Interviewer: The target is sulfur reduction protein DsrE from Lactiplantibacillus, possibly just one domain of it: MTNLVVHVDEPAKVAMAISNVQNFVAVRPTSTVVVVVNGPAITTLTTSAWDALRQALPQVEIDACHNAMASHQISKAQLPSTVTIVPAGVVRIADLQAEGYAYLRP

The starting nanobody, numbered sequentially along the chain, is: QVQLQESGGGLVQPGGSLRLSCIASGRLSSILQIGWFRQVPGKERTFVSGILPGDGATYYVNSVKGRFTISRDRAKNTVYLQMNSLKPEDTAVYYCAAYDIEEVVLYWGQGTQVTVSS

Predicted complex (target, then binder):
């Protein structure tokens, strides 16, 4: 069973990331998927771009980098309650890879 | 492009059972998951259970595991939610939803009321 961490740091890559997650879940329905959003892509978490995925596939965890939120003046109140805030996206990714997650940057 | 029609809601006593049905029609080739959500007045819709059309992998929110069972009849394009051991906290409007991965949207049914009370 392969678990996956998907790293999204560019707004232009959100659609590709969603497609990759959908395809992975379809083939690996029992695997854990974590999406880590940092860099400029953090601003997409305040839009509707992630809403369908987040609602439809609650088994997919979406993590927001707090440092990126601070850099873009995004508060916790602006994010959906189902988004997990992590202190630093790079640390979250490193920790997941140490746990054996495969890494994908779309 | 996808139409969903729920049925099977009603009034039931605590400990009772209901079976919800969701008939799906339209373009279903891009639907990754069909599932059930529920909504209590004043709150957002929350996930209850989902089933993938391929090998039939199923998902449940923890509060219903062991009590609710999702299943499907491929020939009828129908997804069922068997709800056993119902509790008052299960009272809600239940919605069927289909996740379209090409459009990246959820299609919703009209909802069916489930009321658990003595």
């Amino acid at each position: 069973m392969t678990n996956l961490v998907v790293h999204v740091d560019e707004p232009a890559k959100v659609a590709m990331a969603i497609s990759n997650v959908q395809n992975f879940v379809a083939v690996r329905p029992t695997s854990t998927v974590v999406v880590v959003v940092n860099g400029p892509a953090i601003t997409t978490l305040t839009t509707s771009a992630w809403d369908a995925l987040r609602q439809a596939l609650p088994q997919v965890e979406i993590d927001a980098c707090h440092n990126a939120m601070a850099s873009h003046q995004i508060s916790k109140a602006q994010l959906p309650s189902t988004v997990t805030i992590v202190p630093a996206g790079v640390v979250r990714i490193a920790d997941l890879q140490a746990e054996g997650y495969a890494y994908l940057r779309p | 492009q996808v139409q969903l029609q729920e049925s099977g809601g009603g009034l039931v006593q605590p400990g009772g059972s209901l079976r919800l049905s969701c008939i799906a029609s339209g373009r279903l080739s891009s639907i990754l998951q069909i599932g059930w959500f529920r909504q209590v007045p004043g709150k957002e819709r929350t996930f209850v259970s989902g089933i993938l059309p391929g090998d039939g992998a199923t998902y449940y929110v923890n509060s219903v595991k062991g009590r609710f069972t999702i299943s499907r009849d491929r020939a009828k394009n129908t997804v069922y939610l068997q709800m056993n051991s119902l509790k008052p906290e299960d009272t809600a409007v239940y919605y069927c939803a289909a996740y379209d991965i090409e459009e990246v949207v959820l299609y919703w049914g009209q909802g069916t009321q489930v009321t658990v009370s003595s």

Designer: All structures and effects on binding here are a prediction model's presumably reasonable guesses, not measurements.

Interviewer: What happens with A57Y+V105H, in the binder's CDR2 and CDR3?

Designer: The mutant is expected to be a stronger binder and becomes the running best. A57 rests against target P29, while the larger Y57 reaches T30 too, and binder L52 now also meets P29. Position 105 only grazes target A52, as valine or histidine. An aromatic ring against proline is a plausible source of the gain, but the substitutions arrive together, so neither can take the credit.

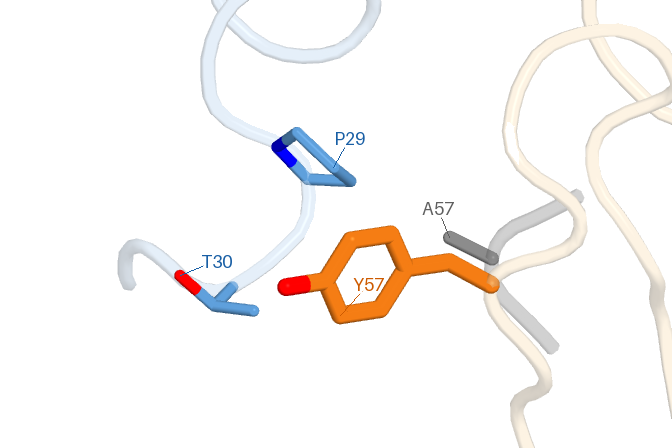
A57Y beside target P29 and T30, with the old side chain gray, the new one orange and the target's residues blue. The close-ups each come from a single predicted structure, whose polar contacts are dashed; a bond that most other predictions lack is treated as absent in the text.

Interviewer: And Y59F, also in CDR2?

Designer: It comes out behind in the prediction, so Y59 stays. Phenylalanine still lies against target Q59, but without the hydroxyl it loses the hydrogen bond to the backbone of target P29. That bond probably helps anchor CDR2 to this target loop.

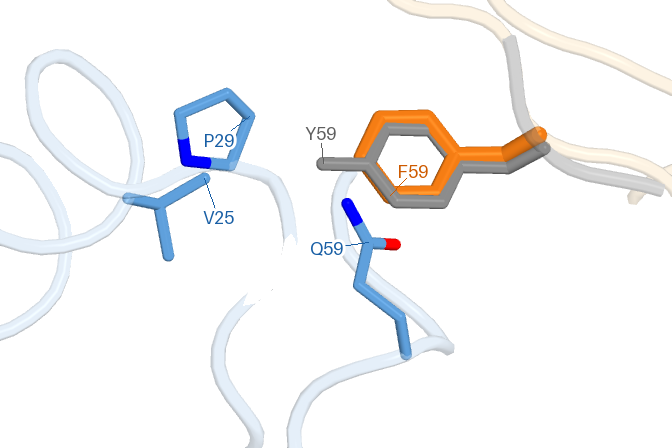
Y59F with target V25, P29 and Q59.

Interviewer: What does Y57L do?

Designer: The modelled interaction gets weaker, and the running best keeps Y57. Both side chains touch target P29 and T30, so the contacts alone don't explain it. Branched leucine may fit that surface less well than tyrosine.

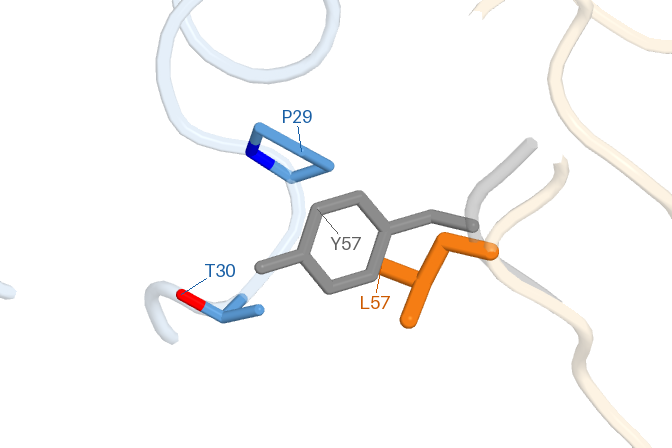
Y57L with target P29 and T30.

Interviewer: How about L32D+Y59E, in CDR1 and CDR2?

Designer: The predicted effect is strongly negative, and both are dropped. The model can no longer place the nanobody reliably. In the running best, L32 nestles against target A26 and L57, and Y59 bonds to the P29 backbone. Aspartate would bring charge to a nonpolar patch, and charged glutamate cannot donate a hydrogen bond to a backbone carbonyl. Either could be responsible.

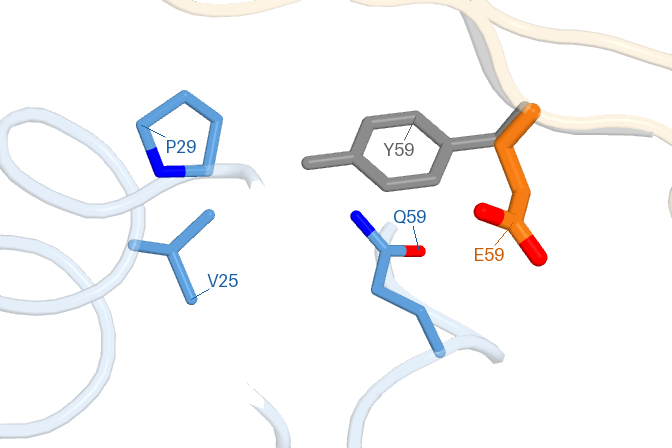
Y59E, laid onto the earlier design's pose, with target V25, P29 and Q59.

Interviewer: What about L32W?

Designer: This mutant is expected to be a much weaker binder, so L32 remains. Leucine's contacts with target A26 and L57 give way to an uncertain binding arrangement. Tryptophan is hydrophobic too, which suggests that size and shape matter here, and that its double ring is too bulky.

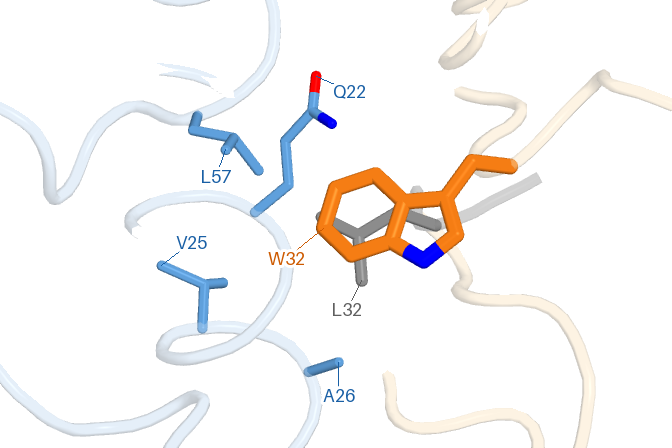
L32W with target Q22, V25, A26 and L57.

Interviewer: Over in CDR3, how does Y99T fare?

Designer: It falls far behind in the prediction and is discarded. Y99 hydrogen-bonds to target Q22 and presses against Q22, A52, L53, A56 and L57, spanning two helical stretches. With threonine, no dependable pose emerges. It has a hydroxyl, but is presumably too short to bridge that space.

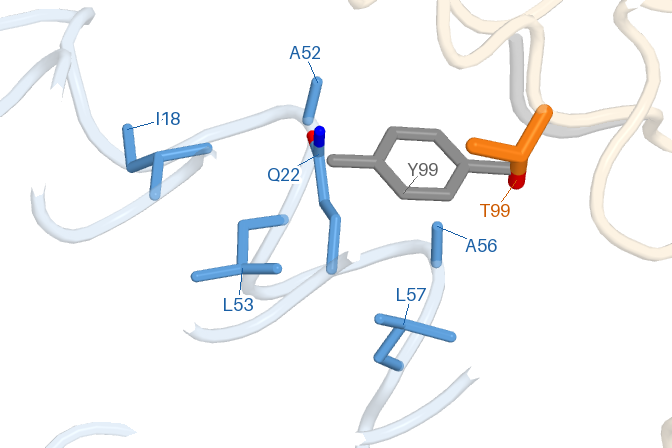
Y99T, laid onto the earlier design's pose, with target I18, Q22, A52, L53, A56 and L57.

Interviewer: And V104L, in the same loop?

Designer: The modelled interaction gets much weaker, so we keep V104. Valine sits against target I18, whereas the leucine mutant has no convincing placement. One extra carbon and a shifted branch point may be enough to spoil a close fit or alter the loop's shape.

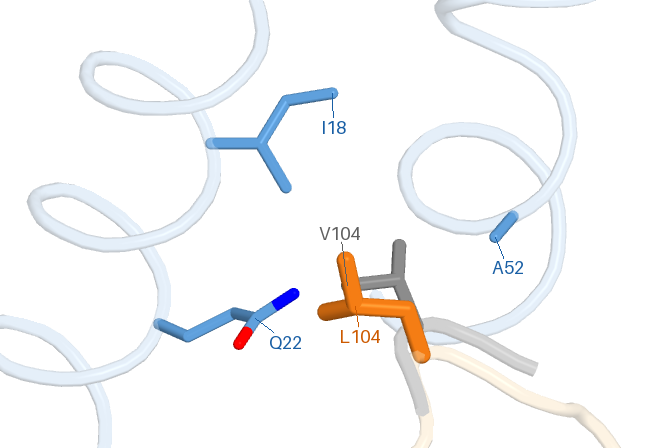
V104L with target I18, Q22 and A52.

Interviewer: Back in CDR1, what comes of L32R?

Designer: A large negative effect is predicted, and the running best is unchanged. The model again fails to settle on a pose. Arginine is long and charged, probably a poor match for target A26 and L57, where leucine offers a compact nonpolar surface.

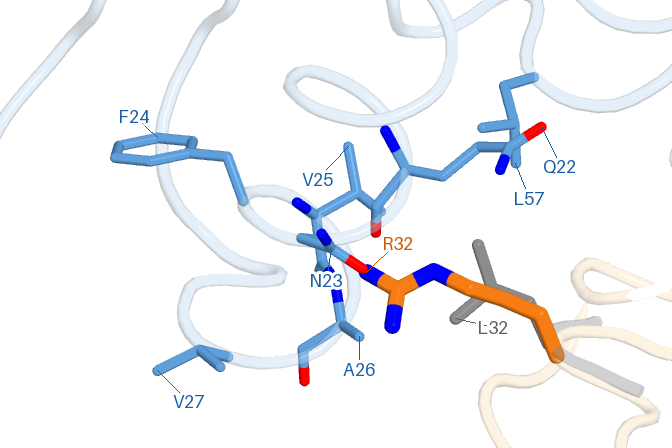
L32R, laid onto the earlier design's pose, with target Q22 through V27 and L57.

Interviewer: What does the model make of Y99Q?

Designer: It predicts a far weaker binder, so Y99 stays. Glutamine could in principle hydrogen-bond to target Q22, yet the pose becomes unreliable. I infer that a polar tip is not enough without the broad ring against target A52, L53 and A56.

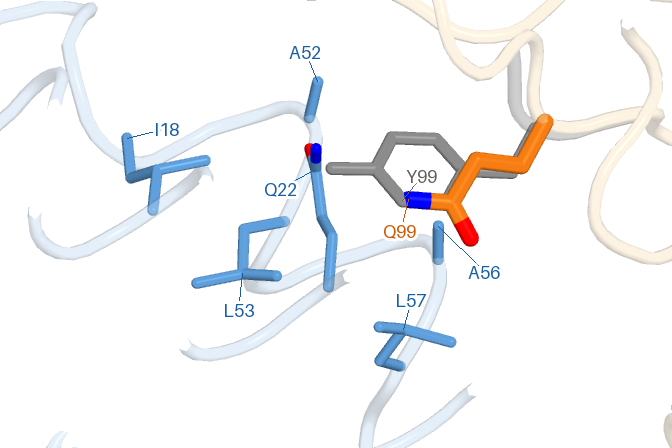
Y99Q, laid onto the earlier design's pose, with target I18, Q22, A52, L53, A56 and L57.

Interviewer: What about P53A, in CDR2?

Designer: That comes out ahead in the prediction and joins the running best. Neither proline nor alanine touches the target consistently here, although binder framework residue E44 gains a hydrogen bond to target S81. Removing proline may let CDR2 relax, but the local contacts offer no explanation.

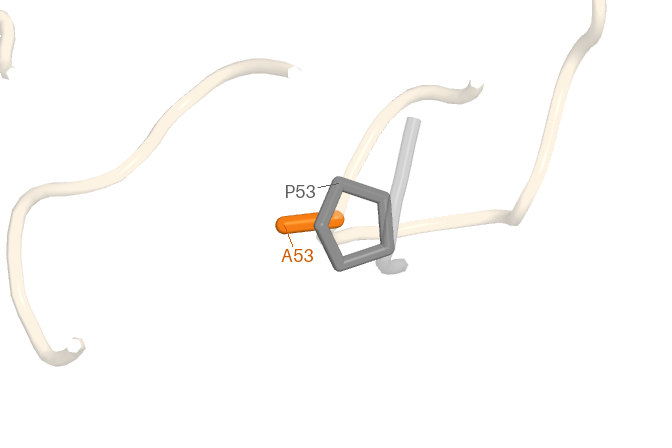
P53A, with no target residue close enough to be drawn.

Interviewer: On that background, how does L32W+Y57M do?

Designer: The predicted effect is heavily negative, and neither is kept. With no trustworthy pose, we can't say what replaces L32 against target A26 and L57, or Y57 against P29 and T30. L32W already has this effect alone, so we learn little about methionine at 57.

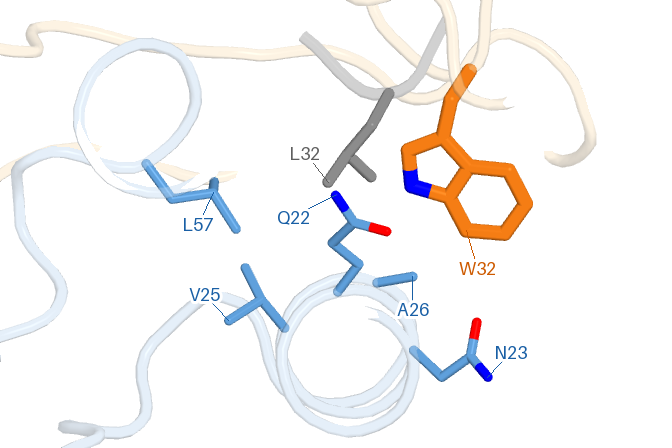
L32W with target Q22, N23, V25, A26 and L57.

Interviewer: And Q33I, in CDR1?

Designer: The modelled interaction gets stronger, making this the running best. Q33 hydrogen-bonds to target Q59 and the backbone of A56, and touches target L57. Isoleucine keeps only the L57 contact. Elsewhere, binder L32 gains contact with target Q22, binder Y99 loses target L57, and the bond from E44 to target S81 disappears.

Interviewer: Why would giving up hydrogen bonds help?

Designer: Polar groups must shed water to form them, so their net value can be small. A nonpolar side chain may simply suit the neighboring target leucine better.

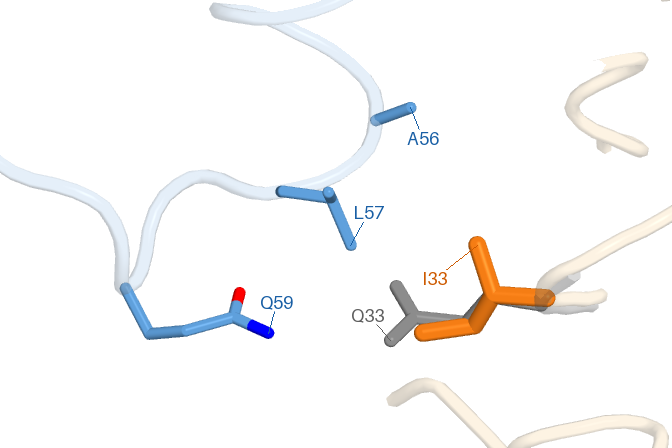
Q33I with target A56, L57 and Q59.

Interviewer: What is the effect of Y57F?

Designer: It is expected to be a weaker binder, so Y57 is retained. Phenylalanine still covers target P29 and T30, binder Y59 picks up target P58, and the bond between E44 and target S81 returns. Those contacts don't account for the drop. Since leucine also trails tyrosine, the hydroxyl may matter, perhaps by suiting a partly exposed position.

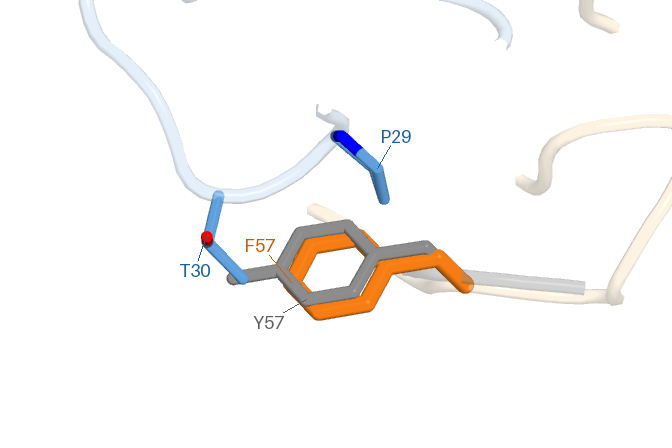
Y57F with target P29 and T30.

Interviewer: How does Y99D turn out?

Designer: It lands far behind in the prediction and is set aside. Tyrosine's bond to target Q22 and its packing on A52, L53 and A56 give way to an undefined pose. Like threonine and glutamine, aspartate lacks the ring, and burying its charge would probably add a further cost.

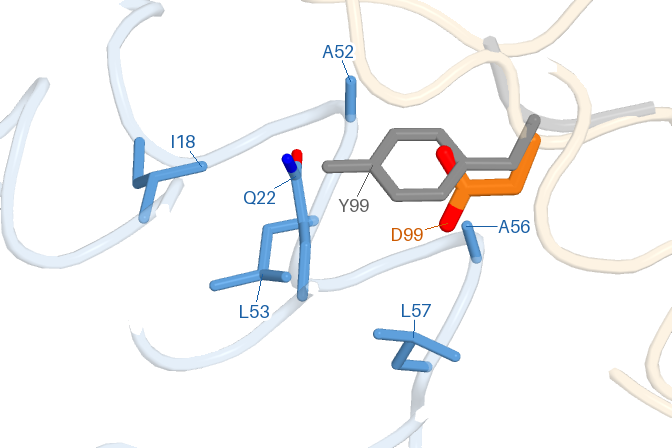
Y99D, laid onto the earlier design's pose, with target I18, Q22, A52, L53, A56 and L57.

Interviewer: What about Y59L+V104I?

Designer: The modelled interaction weakens greatly, and both are dropped. Y59 hydrogen-bonds to the target's P29 backbone and to Q59, which it also lies against, whereas leucine touches P58 instead. I104 keeps valine's contact with target I18, and binder L32 loses target Q22. The missing bonds echo Y59F, but leucine at 104 also does badly, so either substitution could contribute.

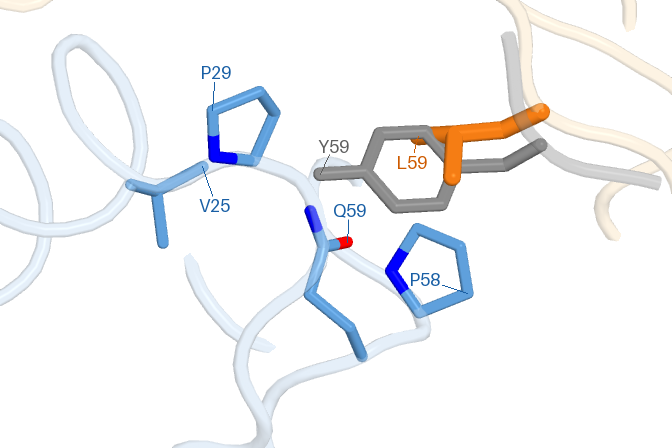
Y59L with target V25, P29, P58 and Q59.

Interviewer: And L106N, in CDR3?

Designer: The mutant is expected to be a much weaker binder, so L106 stays. Leucine sits firmly on target Q55 and A56, while asparagine merely brushes them and A52. Its polar amide probably cannot replace leucine's hydrophobic cover of that helix.

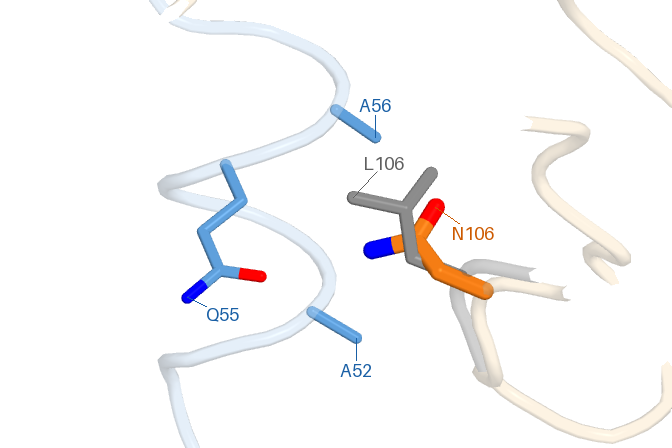
L106N with target A52, Q55 and A56.

Interviewer: Which design is best overall?

Designer: The one carrying Q33I+P53A+A57Y+V105H. It comes out far ahead of the start in the prediction, with a confidently modelled interface. Its sequence is: QVQLQESGGGLVQPGGSLRLSCIASGRLSSILIIGWFRQVPGKERTFVSGILAGDGYTYYVNSVKGRFTISRDRAKNTVYLQMNSLKPEDTAVYYCAAYDIEEVHLYWGQGTQVTVSS

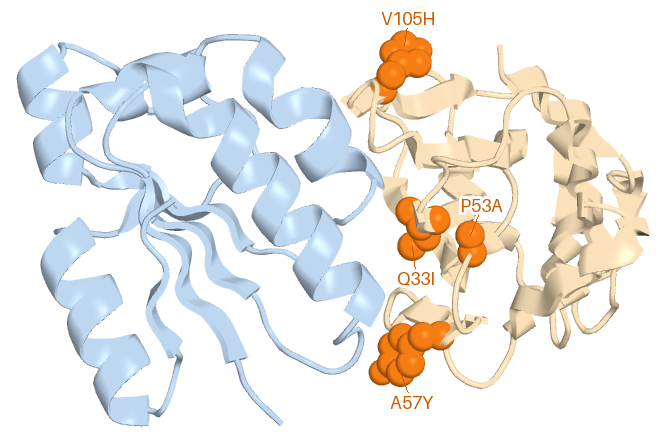
The whole final complex, with the target pale blue, the binder pale orange and the side chains that differ from the start as orange spheres.

Interviewer: So what does this target want from a binder?

Designer: The predictions favor closely fitted nonpolar side chains, along with tyrosines that both pack and hydrogen-bond. In CDR3, that means Y99 between target Q22 and A52, L53 and A56, a small V104 on target I18, and L106 on target Q55 and A56. In CDR1, they favor medium aliphatic residues, L32 and I33, against target L57, with L32 also meeting Q22 and A26.

In CDR2, they favor Y57 over target P29 and T30, Y59 bonding to the P29 backbone and target Q59, and alanine over proline at 53. Binder F37, F47, L52 and I101 meet target Q55, P58, P29 and Q22 respectively, but their alternatives are untested, and the value of H105 is unresolved.

The predictions argue against charge or extra bulk at binder position 32, smaller polar residues at 99, leucine at 104, asparagine at 106, and removing the tyrosine hydroxyl at 57 or 59.